Biochemist: The target is a phage protein with this sequence: MTIFETATREKFRYPSTKGQLTTEQLWELPLTAKSGFSLDDVAKAVNAELKAIDTESFVATETNPAKATLETKLEVVKHVIAIRLAEDQAAKAVAAKKLEKEKLIAVLGRKQDAVLENLTEAELLARINNL

The starting binder is an antibody Fv: VH: EVQLVQSGGGLVQPGRSLRLSCTASGFDFKYSNMSWVRQAPGKGLEWVGFIGSKAFGGTTEYAASVKGRFTISRDDSKSIAYLQMNSLKTEDTAVYYCTRMEFIGGYWGQGTLVTVSS VL: DVVMTQSPLSLPVTPGEPASISCRSSQSLADSRGYTFVDWYLQKPGQSPQLLIYLISILASGVPDRFSGSGSGTDFTLKISRVEAEDVGVYYCMQRGDDNRYTFGPGTKVDIK

This is the structural model for those sequences.
Amino acid sequence: MTIFETATREKFRYPSTKGQLTTEQLWELPLTAKSGFSLDDVAKAVNAELKAIDTESFVATETNPAKATLETKLEVVKHVIAIRLAEDQAAKAVAAKKLEKEKLIAVLGRKQDAVLENLTEAELLARINNL
Amino acid sequence: EVQLVQSGGGLVQPGRSLRLSCTASGFDFKYSNMSWVRQAPGKGLEWVGFIGSKAFGGTTEYAASVKGRFTISRDDSKSIAYLQMNSLKTEDTAVYYCTRMEFIGGYWGQGTLVTVSS
Amino acid sequence: DVVMTQSPLSLPVTPGEPASISCRSSQSLADSRGYTFVDWYLQKPGQSPQLLIYLISILASGVPDRFSGSGSGTDFTLKISRVEAEDVGVYYCMQRGDDNRYTFGPGTKVDIK
Repeated sequence: MTIFETATREKFRYPSTKGQLTTEQLWELPLTAKSGFSLDDVAKAVNAELKAIDTESFVATETNPAKATLETKLEVVKHVIAIRLAEDQAAKAVAAKKLEKEKLIAVLGRKQDAVLENLTEAELLARINNL
Repeated sequence: EVQLVQSGGGLVQPGRSLRLSCTASGFDFKYSNMSWVRQAPGKGLEWVGFIGSKAFGGTTEYAASVKGRFTISRDDSKSIAYLQMNSLKTEDTAVYYCTRMEFIGGYWGQGTLVTVSS
Repeated sequence: DVVMTQSPLSLPVTPGEPASISCRSSQSLADSRGYTFVDWYLQKPGQSPQLLIYLISILASGVPDRFSGSGSGTDFTLKISRVEAEDVGVYYCMQRGDDNRYTFGPGTKVDIK
């Protein structure tokens, strides 16, 4: 069973500065924010609760299914973060290629103008008269 | 079912103090943000203050009209939010609401009347 | 602080007719990820406020679809396509932005004329 199937079937909720979120709502958060409303802040909160469970006792006298749930929640949040980072990197790569293409087109235009500027007046008139 | 049950209102003289309580059930209180909103008789809603969950620093914010006089606190073990009101003035007379502000907006308590009169 | 204003402040209506309420903020409430935390609340006579709309345009659970919200930036609108008798009360817009300092509009009293 995928982590998202588990999250959906168990109706996971995630803590945030705006209250608890659904798994669908995670996708709409920014990666980081000064406000504290971000995927990074959600991940930190889930991780802190998970660490608090680990330090309650060195002697495990009872099963702790809450730990497994928190581990899965953290995995979901980390997965969303990883996909969002990959999407940002892909968008930057597309923008960078577009900017480079625009620069190359501008250079080509200047080289074509330089060729025209090296023509004699008679050569320019001949080209004009052939239009 | 989400419930916010308020208590602690009443009649007090100017300059005195009063503490309001808001007992929550039906949700995970320790991860929730809480606010207090008041409504003077015949007037609109006025935000009083905010307390965040301790998971996010437990920060507080206050309206300028009450800052320095009012203190919001929380007891996560009992699922209670408190509004401590000191140096009360007659203009503090209002119905006070506690509200849980979630991503999907606020759920409101029933309101508690505070009357400040000599 | 963000100041929220509303227009009109009083709105007499005839049942079955549309109604529209404007809300304006003193500064832009848009953020770069598309969340704008603007809510609409209805306070019926003698009751606590209740959530109608959150995030500008999303109906709260149990709210009839004759209610709608729209807007962006500084301008927000609540519409009722056909007013019913139970819609009487005071409507408040409210912002709950990232500074955790919330502000309400002054309210619009909707009443049957």

Structural biologist: All the structures and binding effects we discuss are computed, and none is measured.

Biochemist: Numbering each chain sequentially, what happens on changing VL phenylalanine 37 to glycine?

Structural biologist: The variant scores below the starting design. In CDR-L1, VL Phe37 rests against the target's Lys18 and the target's own Phe37. Glycine has no side chain to fill that space, which probably explains the loss, though the variant has no reliable pose. The start remains our working design.

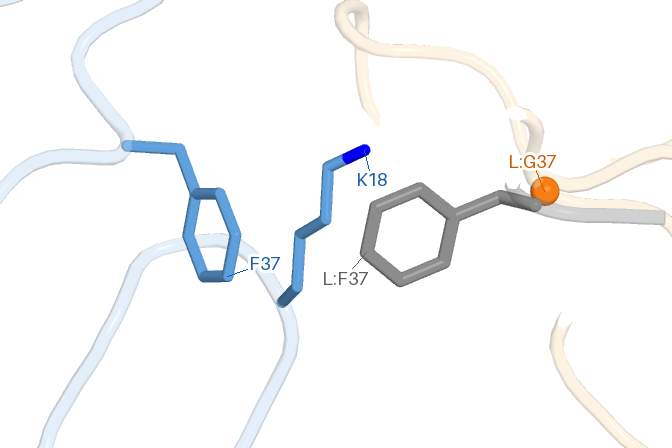
VL phenylalanine 37 to glycine near target Lys18 and Phe37, with the old side chain gray, the new residue orange and target residues blue. These views use one predicted model apiece and draw its polar contacts as dashes; the text counts only contacts that most of the models share.

Biochemist: What about VH phenylalanine 103 to serine?

Structural biologist: Predicted binding is weaker. This CDR-H3 ring lies against target Leu21, Gln25 and Phe37, while its backbone hydrogen-bonds to that of target Lys18. Serine's placement is uncertain, but a small polar group seems unlikely to cover such a largely hydrophobic patch.

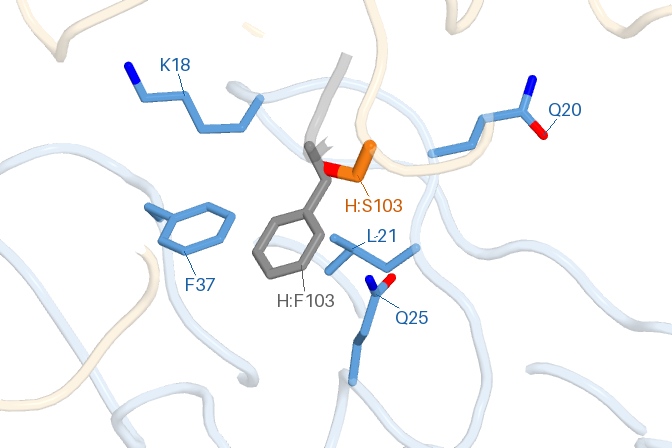
VH phenylalanine 103 to serine, beside target Lys18, Leu21, Gln25 and Phe37.

Biochemist: Suppose we combine VH aspartate 28 to asparagine, tyrosine 31 to proline and asparagine 33 to tryptophan.

Structural biologist: Computed binding goes down. In the original CDR-H1, Asp28 grazes target Gln20, Tyr31 contacts target Pro15 and Glu49, and Asn33 hydrogen-bonds to the backbone of target Thr17. Proline could distort the loop and tryptophan could crowd it, but the new geometry is unclear and the mutations can't be judged separately.

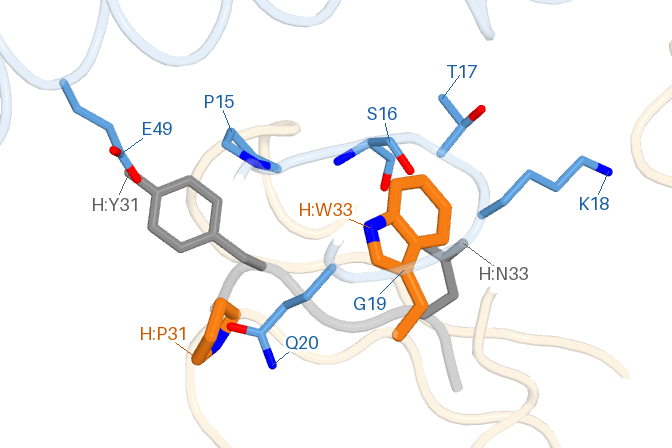
VH tyrosine 31 to proline and asparagine 33 to tryptophan, with target Pro15, Thr17 and Glu49.

Biochemist: And VH tyrosine 31 to glutamate, VH phenylalanine 103 to tryptophan and VL tyrosine 35 to valine?

Structural biologist: That scores below the working design. VH Tyr31 hydrogen-bonds to target Glu49, which a glutamate might repel. Tryptophan may fit poorly against target Leu21, and valine may not reach target Glu28 as VL Tyr35 does. Without a dependable pose, these remain possibilities.

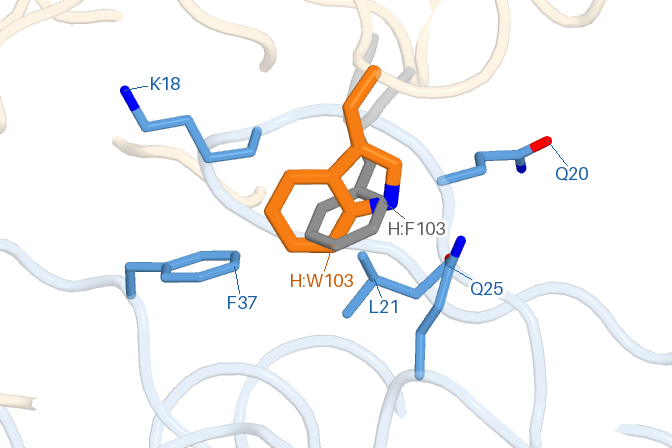
VH phenylalanine 103 to tryptophan, overlaid on the earlier pose near target Leu21, Gln25 and Phe37.

Biochemist: How does VH tyrosine 31 to arginine fare alone?

Structural biologist: It gives weaker predicted binding. A positive charge might seem suited to target Glu49, yet no convincing bound arrangement emerges. I infer that charge can't replace tyrosine's combination of a hydrogen bond and a flat ring against target Pro15.

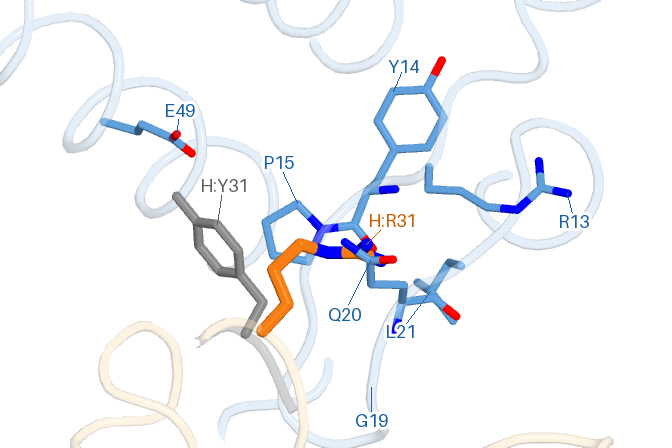
VH tyrosine 31 to arginine, overlaid on the earlier pose near target Pro15 and Glu49.

Biochemist: What does VH phenylalanine 56 to histidine do?

Structural biologist: Computed binding goes down. From CDR-H2, the phenylalanine covers target Pro15, Ser16, Thr17, Asp41 and Ala45. Histidine's ring has different hydrogen-bonding needs that this surface may not meet, but its position is too uncertain to tell.

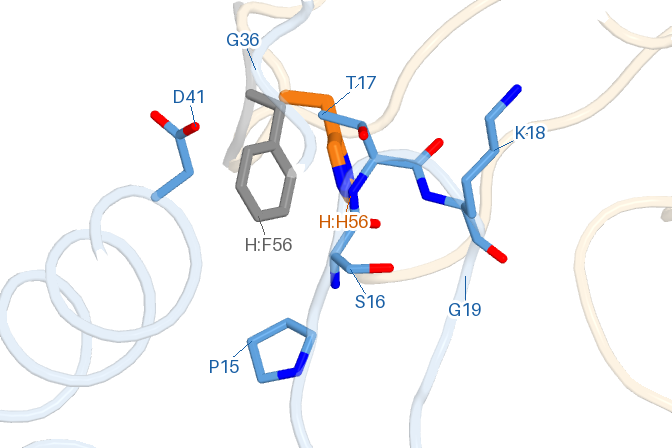
VH phenylalanine 56 to histidine, overlaid on the earlier pose near target Pro15, Ser16, Thr17 and Asp41.

Biochemist: Take VH glutamate 102 to tryptophan, with VL arginine 33 to leucine and VL tyrosine 35 to methionine.

Structural biologist: Predicted binding is weaker for that set. VH Glu102 sits against target Gly19 and hydrogen-bonds to the Gln20 backbone, while VL Arg33 and Tyr35 touch target Pro30 and Glu28 respectively. Greasier replacements may sacrifice polar interactions, though their contacts can't be assigned.

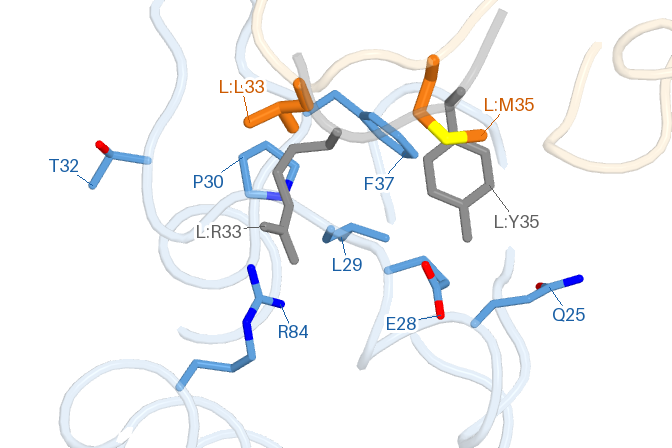
VL arginine 33 to leucine and tyrosine 35 to methionine, overlaid on the earlier pose near target Glu28, Pro30 and Arg84.

Biochemist: What about VH lysine 30 to arginine, phenylalanine 56 to lysine and glutamate 102 to leucine?

Structural biologist: The variant scores below the working design, which is still the start. VH Lys30 forms a salt bridge with target Glu49, and arginine keeps that charge. The other mutations remove a packing ring and a hydrogen-bonding carboxylate. No trustworthy pose shows which matters.

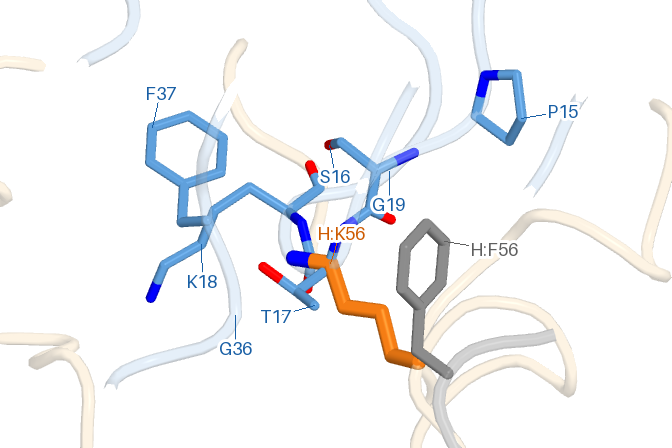
VH phenylalanine 56 to lysine, overlaid on the earlier pose near target Pro15, Ser16 and Thr17.

Biochemist: And VH glutamate 102 to aspartate?

Structural biologist: Predicted binding is far stronger, and this becomes the working design. Aspartate keeps the charge with one less methylene, still touching target Gly19 and hydrogen-bonding to Gln20. Elsewhere, VH Asp28 and Tyr31 gain contact with target Arg13, VH Tyr31 also reaches target Tyr14, and VL Arg33 is no longer close to the like-charged target Arg84. The shorter side chain may let the whole Fv settle more snugly.

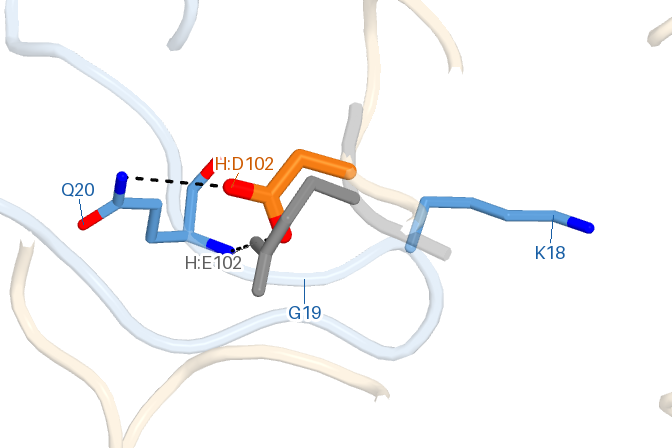
VH glutamate 102 to aspartate, beside target Lys18, Gly19 and Gln20.

Biochemist: From there, what about VH asparagine 33 to threonine, VL arginine 33 to tyrosine and VL arginine 96 to aspartate?

Structural biologist: Computed binding goes down sharply. Beforehand, VH Asn33 bonds to the target's Thr17 backbone, VL Arg33 touches target Pro30, and VL Arg96 in CDR-L3 makes a backbone hydrogen bond to target Lys18. Any of these could be disturbed, since the variant can't be placed with confidence.

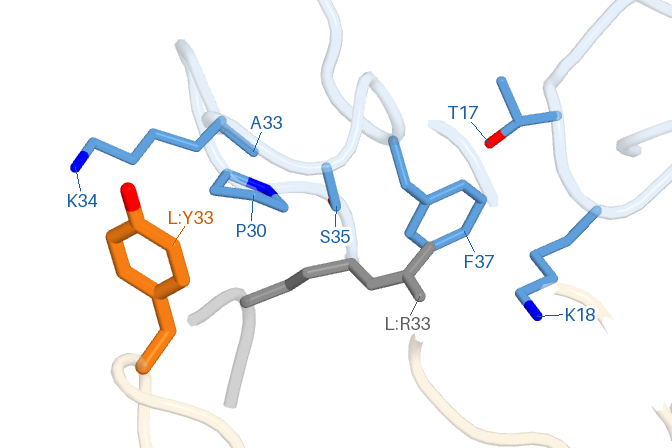
VL arginine 33 to tyrosine, overlaid on the earlier pose near target Pro30, Ala33 and Ser35.

Biochemist: What happens with just VL arginine 96 to phenylalanine?

Structural biologist: It scores far below the working design. The bond to target Lys18 uses the binder's backbone, which phenylalanine also has, and the new pose is unresolved. The contacts don't explain this result.

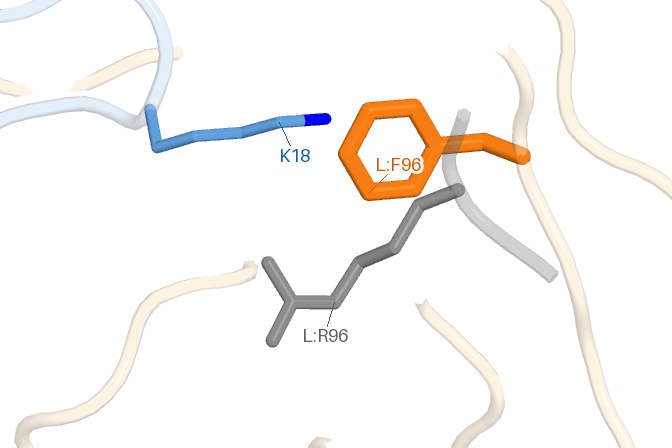
VL arginine 96 to phenylalanine, overlaid on the earlier pose near target Lys18.

Biochemist: How about VL phenylalanine 37 to arginine?

Structural biologist: Predicted binding is much weaker. Arginine's placement is uncertain, but it would trade a ring against target Lys18 and Phe37 for a positive charge near that lysine. Together with the glycine result, this suggests the site favors aromatic packing.

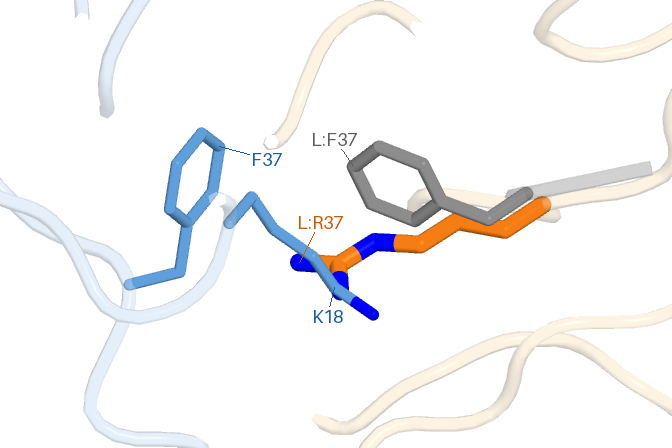
VL phenylalanine 37 to arginine, overlaid on the earlier pose near target Lys18 and Phe37.

Biochemist: And VL arginine 96 to tryptophan?

Structural biologist: Computed binding goes down steeply, with no reliable pose. Both aromatic replacements fare badly, so arginine may support the loop shape that presents the backbone to target Lys18. That is only an inference.

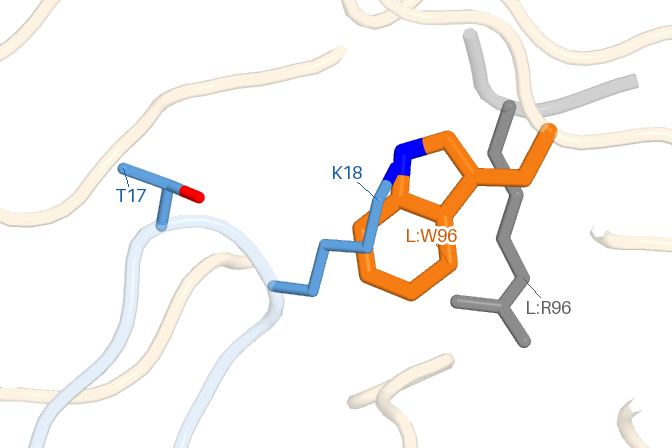
VL arginine 96 to tryptophan, beside target Thr17 and Lys18.

Biochemist: What comes of VL arginine 33 to aspartate?

Structural biologist: This scores above the working design and is carried forward. Where arginine touches target Pro30, aspartate lies against target Ala33 and hydrogen-bonds to Ser35. A short hydrogen-bond acceptor appears to suit that target loop, even though VL Tyr35 loses its packing against target Glu28.

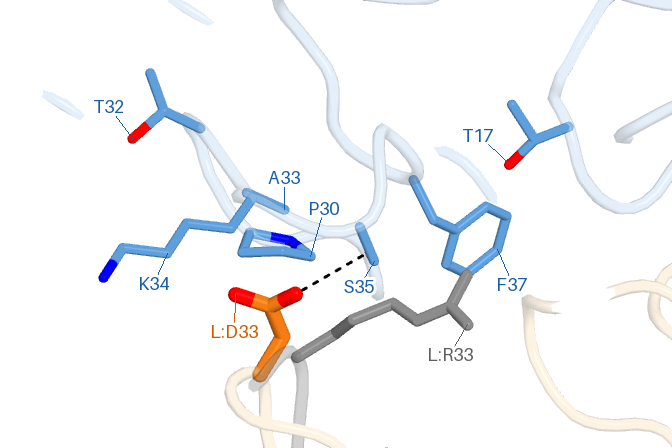
VL arginine 33 to aspartate, beside target Pro30, Ala33 and Ser35.

Biochemist: What about VH tyrosine 31 to glutamine?

Structural biologist: Predicted binding is far weaker. By now the tyrosine touches target Arg13, Tyr14, Pro15, Gln20 and Glu49, with a hydrogen bond to Glu49 and a backbone pairing with Gln20. Glutamine keeps only the packing against Gln20. VH Lys30 also loses its salt bridge to target Glu49, and VH Asp28 and Phe56 lose target Arg13 and Asp41 respectively, although VL Asp98 gains target Ser35. The ring seems to anchor its whole neighborhood.

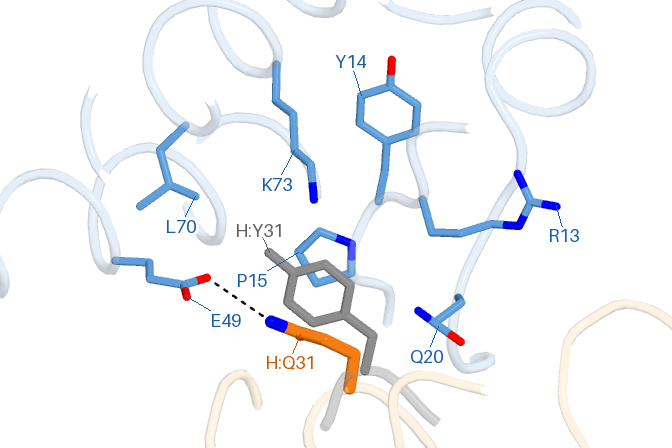
VH tyrosine 31 to glutamine, among target Arg13, Tyr14, Pro15, Gln20 and Glu49.

Biochemist: Suppose we combine VH phenylalanine 56 to threonine, VH phenylalanine 103 to tyrosine and VL tyrosine 35 to leucine.

Structural biologist: Computed binding goes up, and all three join the working design. VH Tyr103 keeps the phenylalanine's contacts and adds packing and a hydrogen bond to target Glu28. VH Thr56 holds target Pro15, Ser16 and Thr17 but gives up Asp41 and Ala45. VL Leu35 stays against target Phe37 while losing the tyrosine's bond to the Glu28 backbone, and VL Asp98 picks up target Ser35. The new hydroxyl at VH 103 is a plausible contributor, but no variant isolates it.

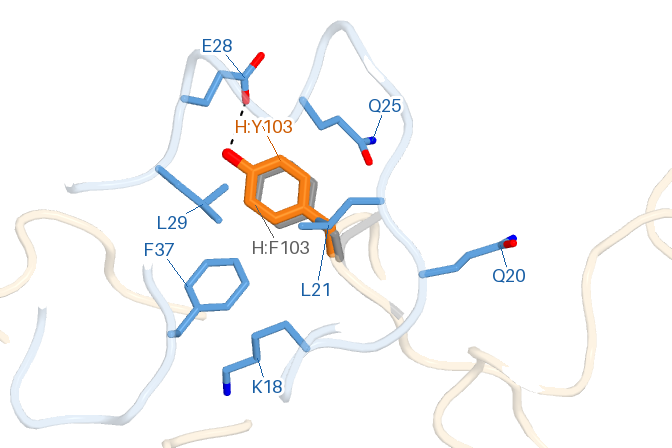
VH phenylalanine 103 to tyrosine, among target Lys18, Leu21, Gln25, Glu28 and Phe37.

Biochemist: And VH alanine 55 to valine?

Structural biologist: Predicted binding is essentially unchanged, so alanine stays. This CDR-H2 residue touches target Pro15, and valine extends to Ala45 and Glu49. VH Asp102 also gains a bond to the target's Gln20 backbone, and VL Asp33 reaches target Pro30. The extra contacts bring no clear benefit.

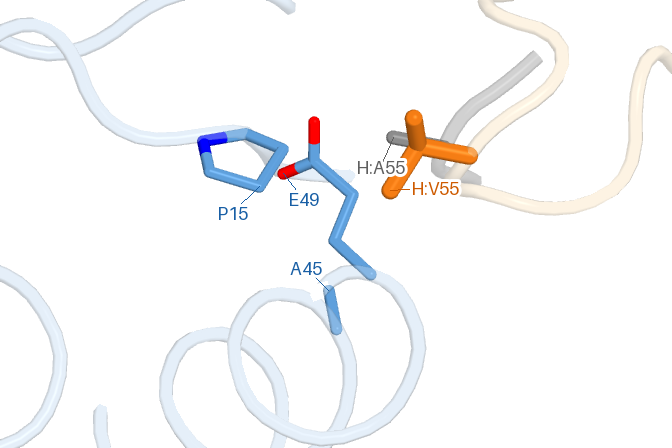
VH alanine 55 to valine, beside target Pro15, Ala45 and Glu49.

Biochemist: Which design comes out best overall?

Structural biologist: The one carrying VH Thr56, Asp102 and Tyr103 with VL Asp33 and Leu35. It scores far above the start, and its interface is confidently predicted. Its sequence is: VH: EVQLVQSGGGLVQPGRSLRLSCTASGFDFKYSNMSWVRQAPGKGLEWVGFIGSKATGGTTEYAASVKGRFTISRDDSKSIAYLQMNSLKTEDTAVYYCTRMDYIGGYWGQGTLVTVSS VL: DVVMTQSPLSLPVTPGEPASISCRSSQSLADSDGLTFVDWYLQKPGQSPQLLIYLISILASGVPDRFSGSGSGTDFTLKISRVEAEDVGVYYCMQRGDDNRYTFGPGTKVDIK

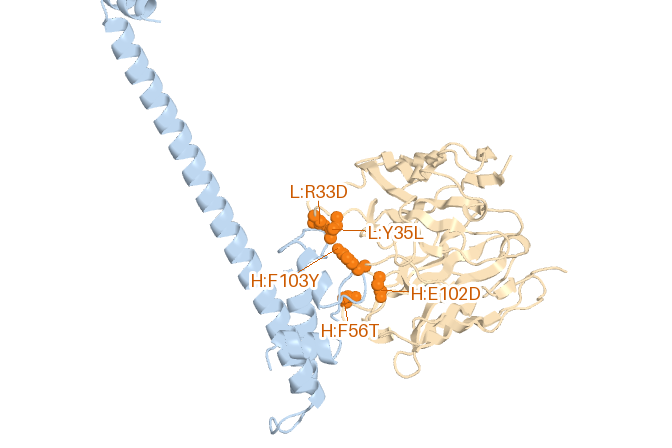
The final complex, with the target pale blue, the binder pale orange and side chains that differ from the start as orange spheres.

Biochemist: So what does this target want from a binder?

Structural biologist: The predictions favor aromatic anchors: tyrosine at VH 31 against target Arg13 through Pro15 and Glu49, tyrosine at VH 103 across target Leu21, Gln25, Glu28 and Phe37, and phenylalanine at VL 37 against target Lys18 and Phe37. Target Lys18 is a hub, receiving backbone hydrogen bonds from VH Tyr103, VL Arg96 and VL Gly97, plus a salt bridge from VL Asp98.

Around those anchors, they favor short acidic side chains, with aspartate at VH 102 beside target Gly19 and at VL 33 beside target Ser35. Threonine at VH 56 and leucine at VL 35 are accommodated, at least alongside VH Tyr103, while extra bulk at VH 55 adds nothing evident. They argue against trading the anchor rings for small, polar or charged side chains, putting histidine at VH 56, or replacing VL Arg96 with an aromatic residue.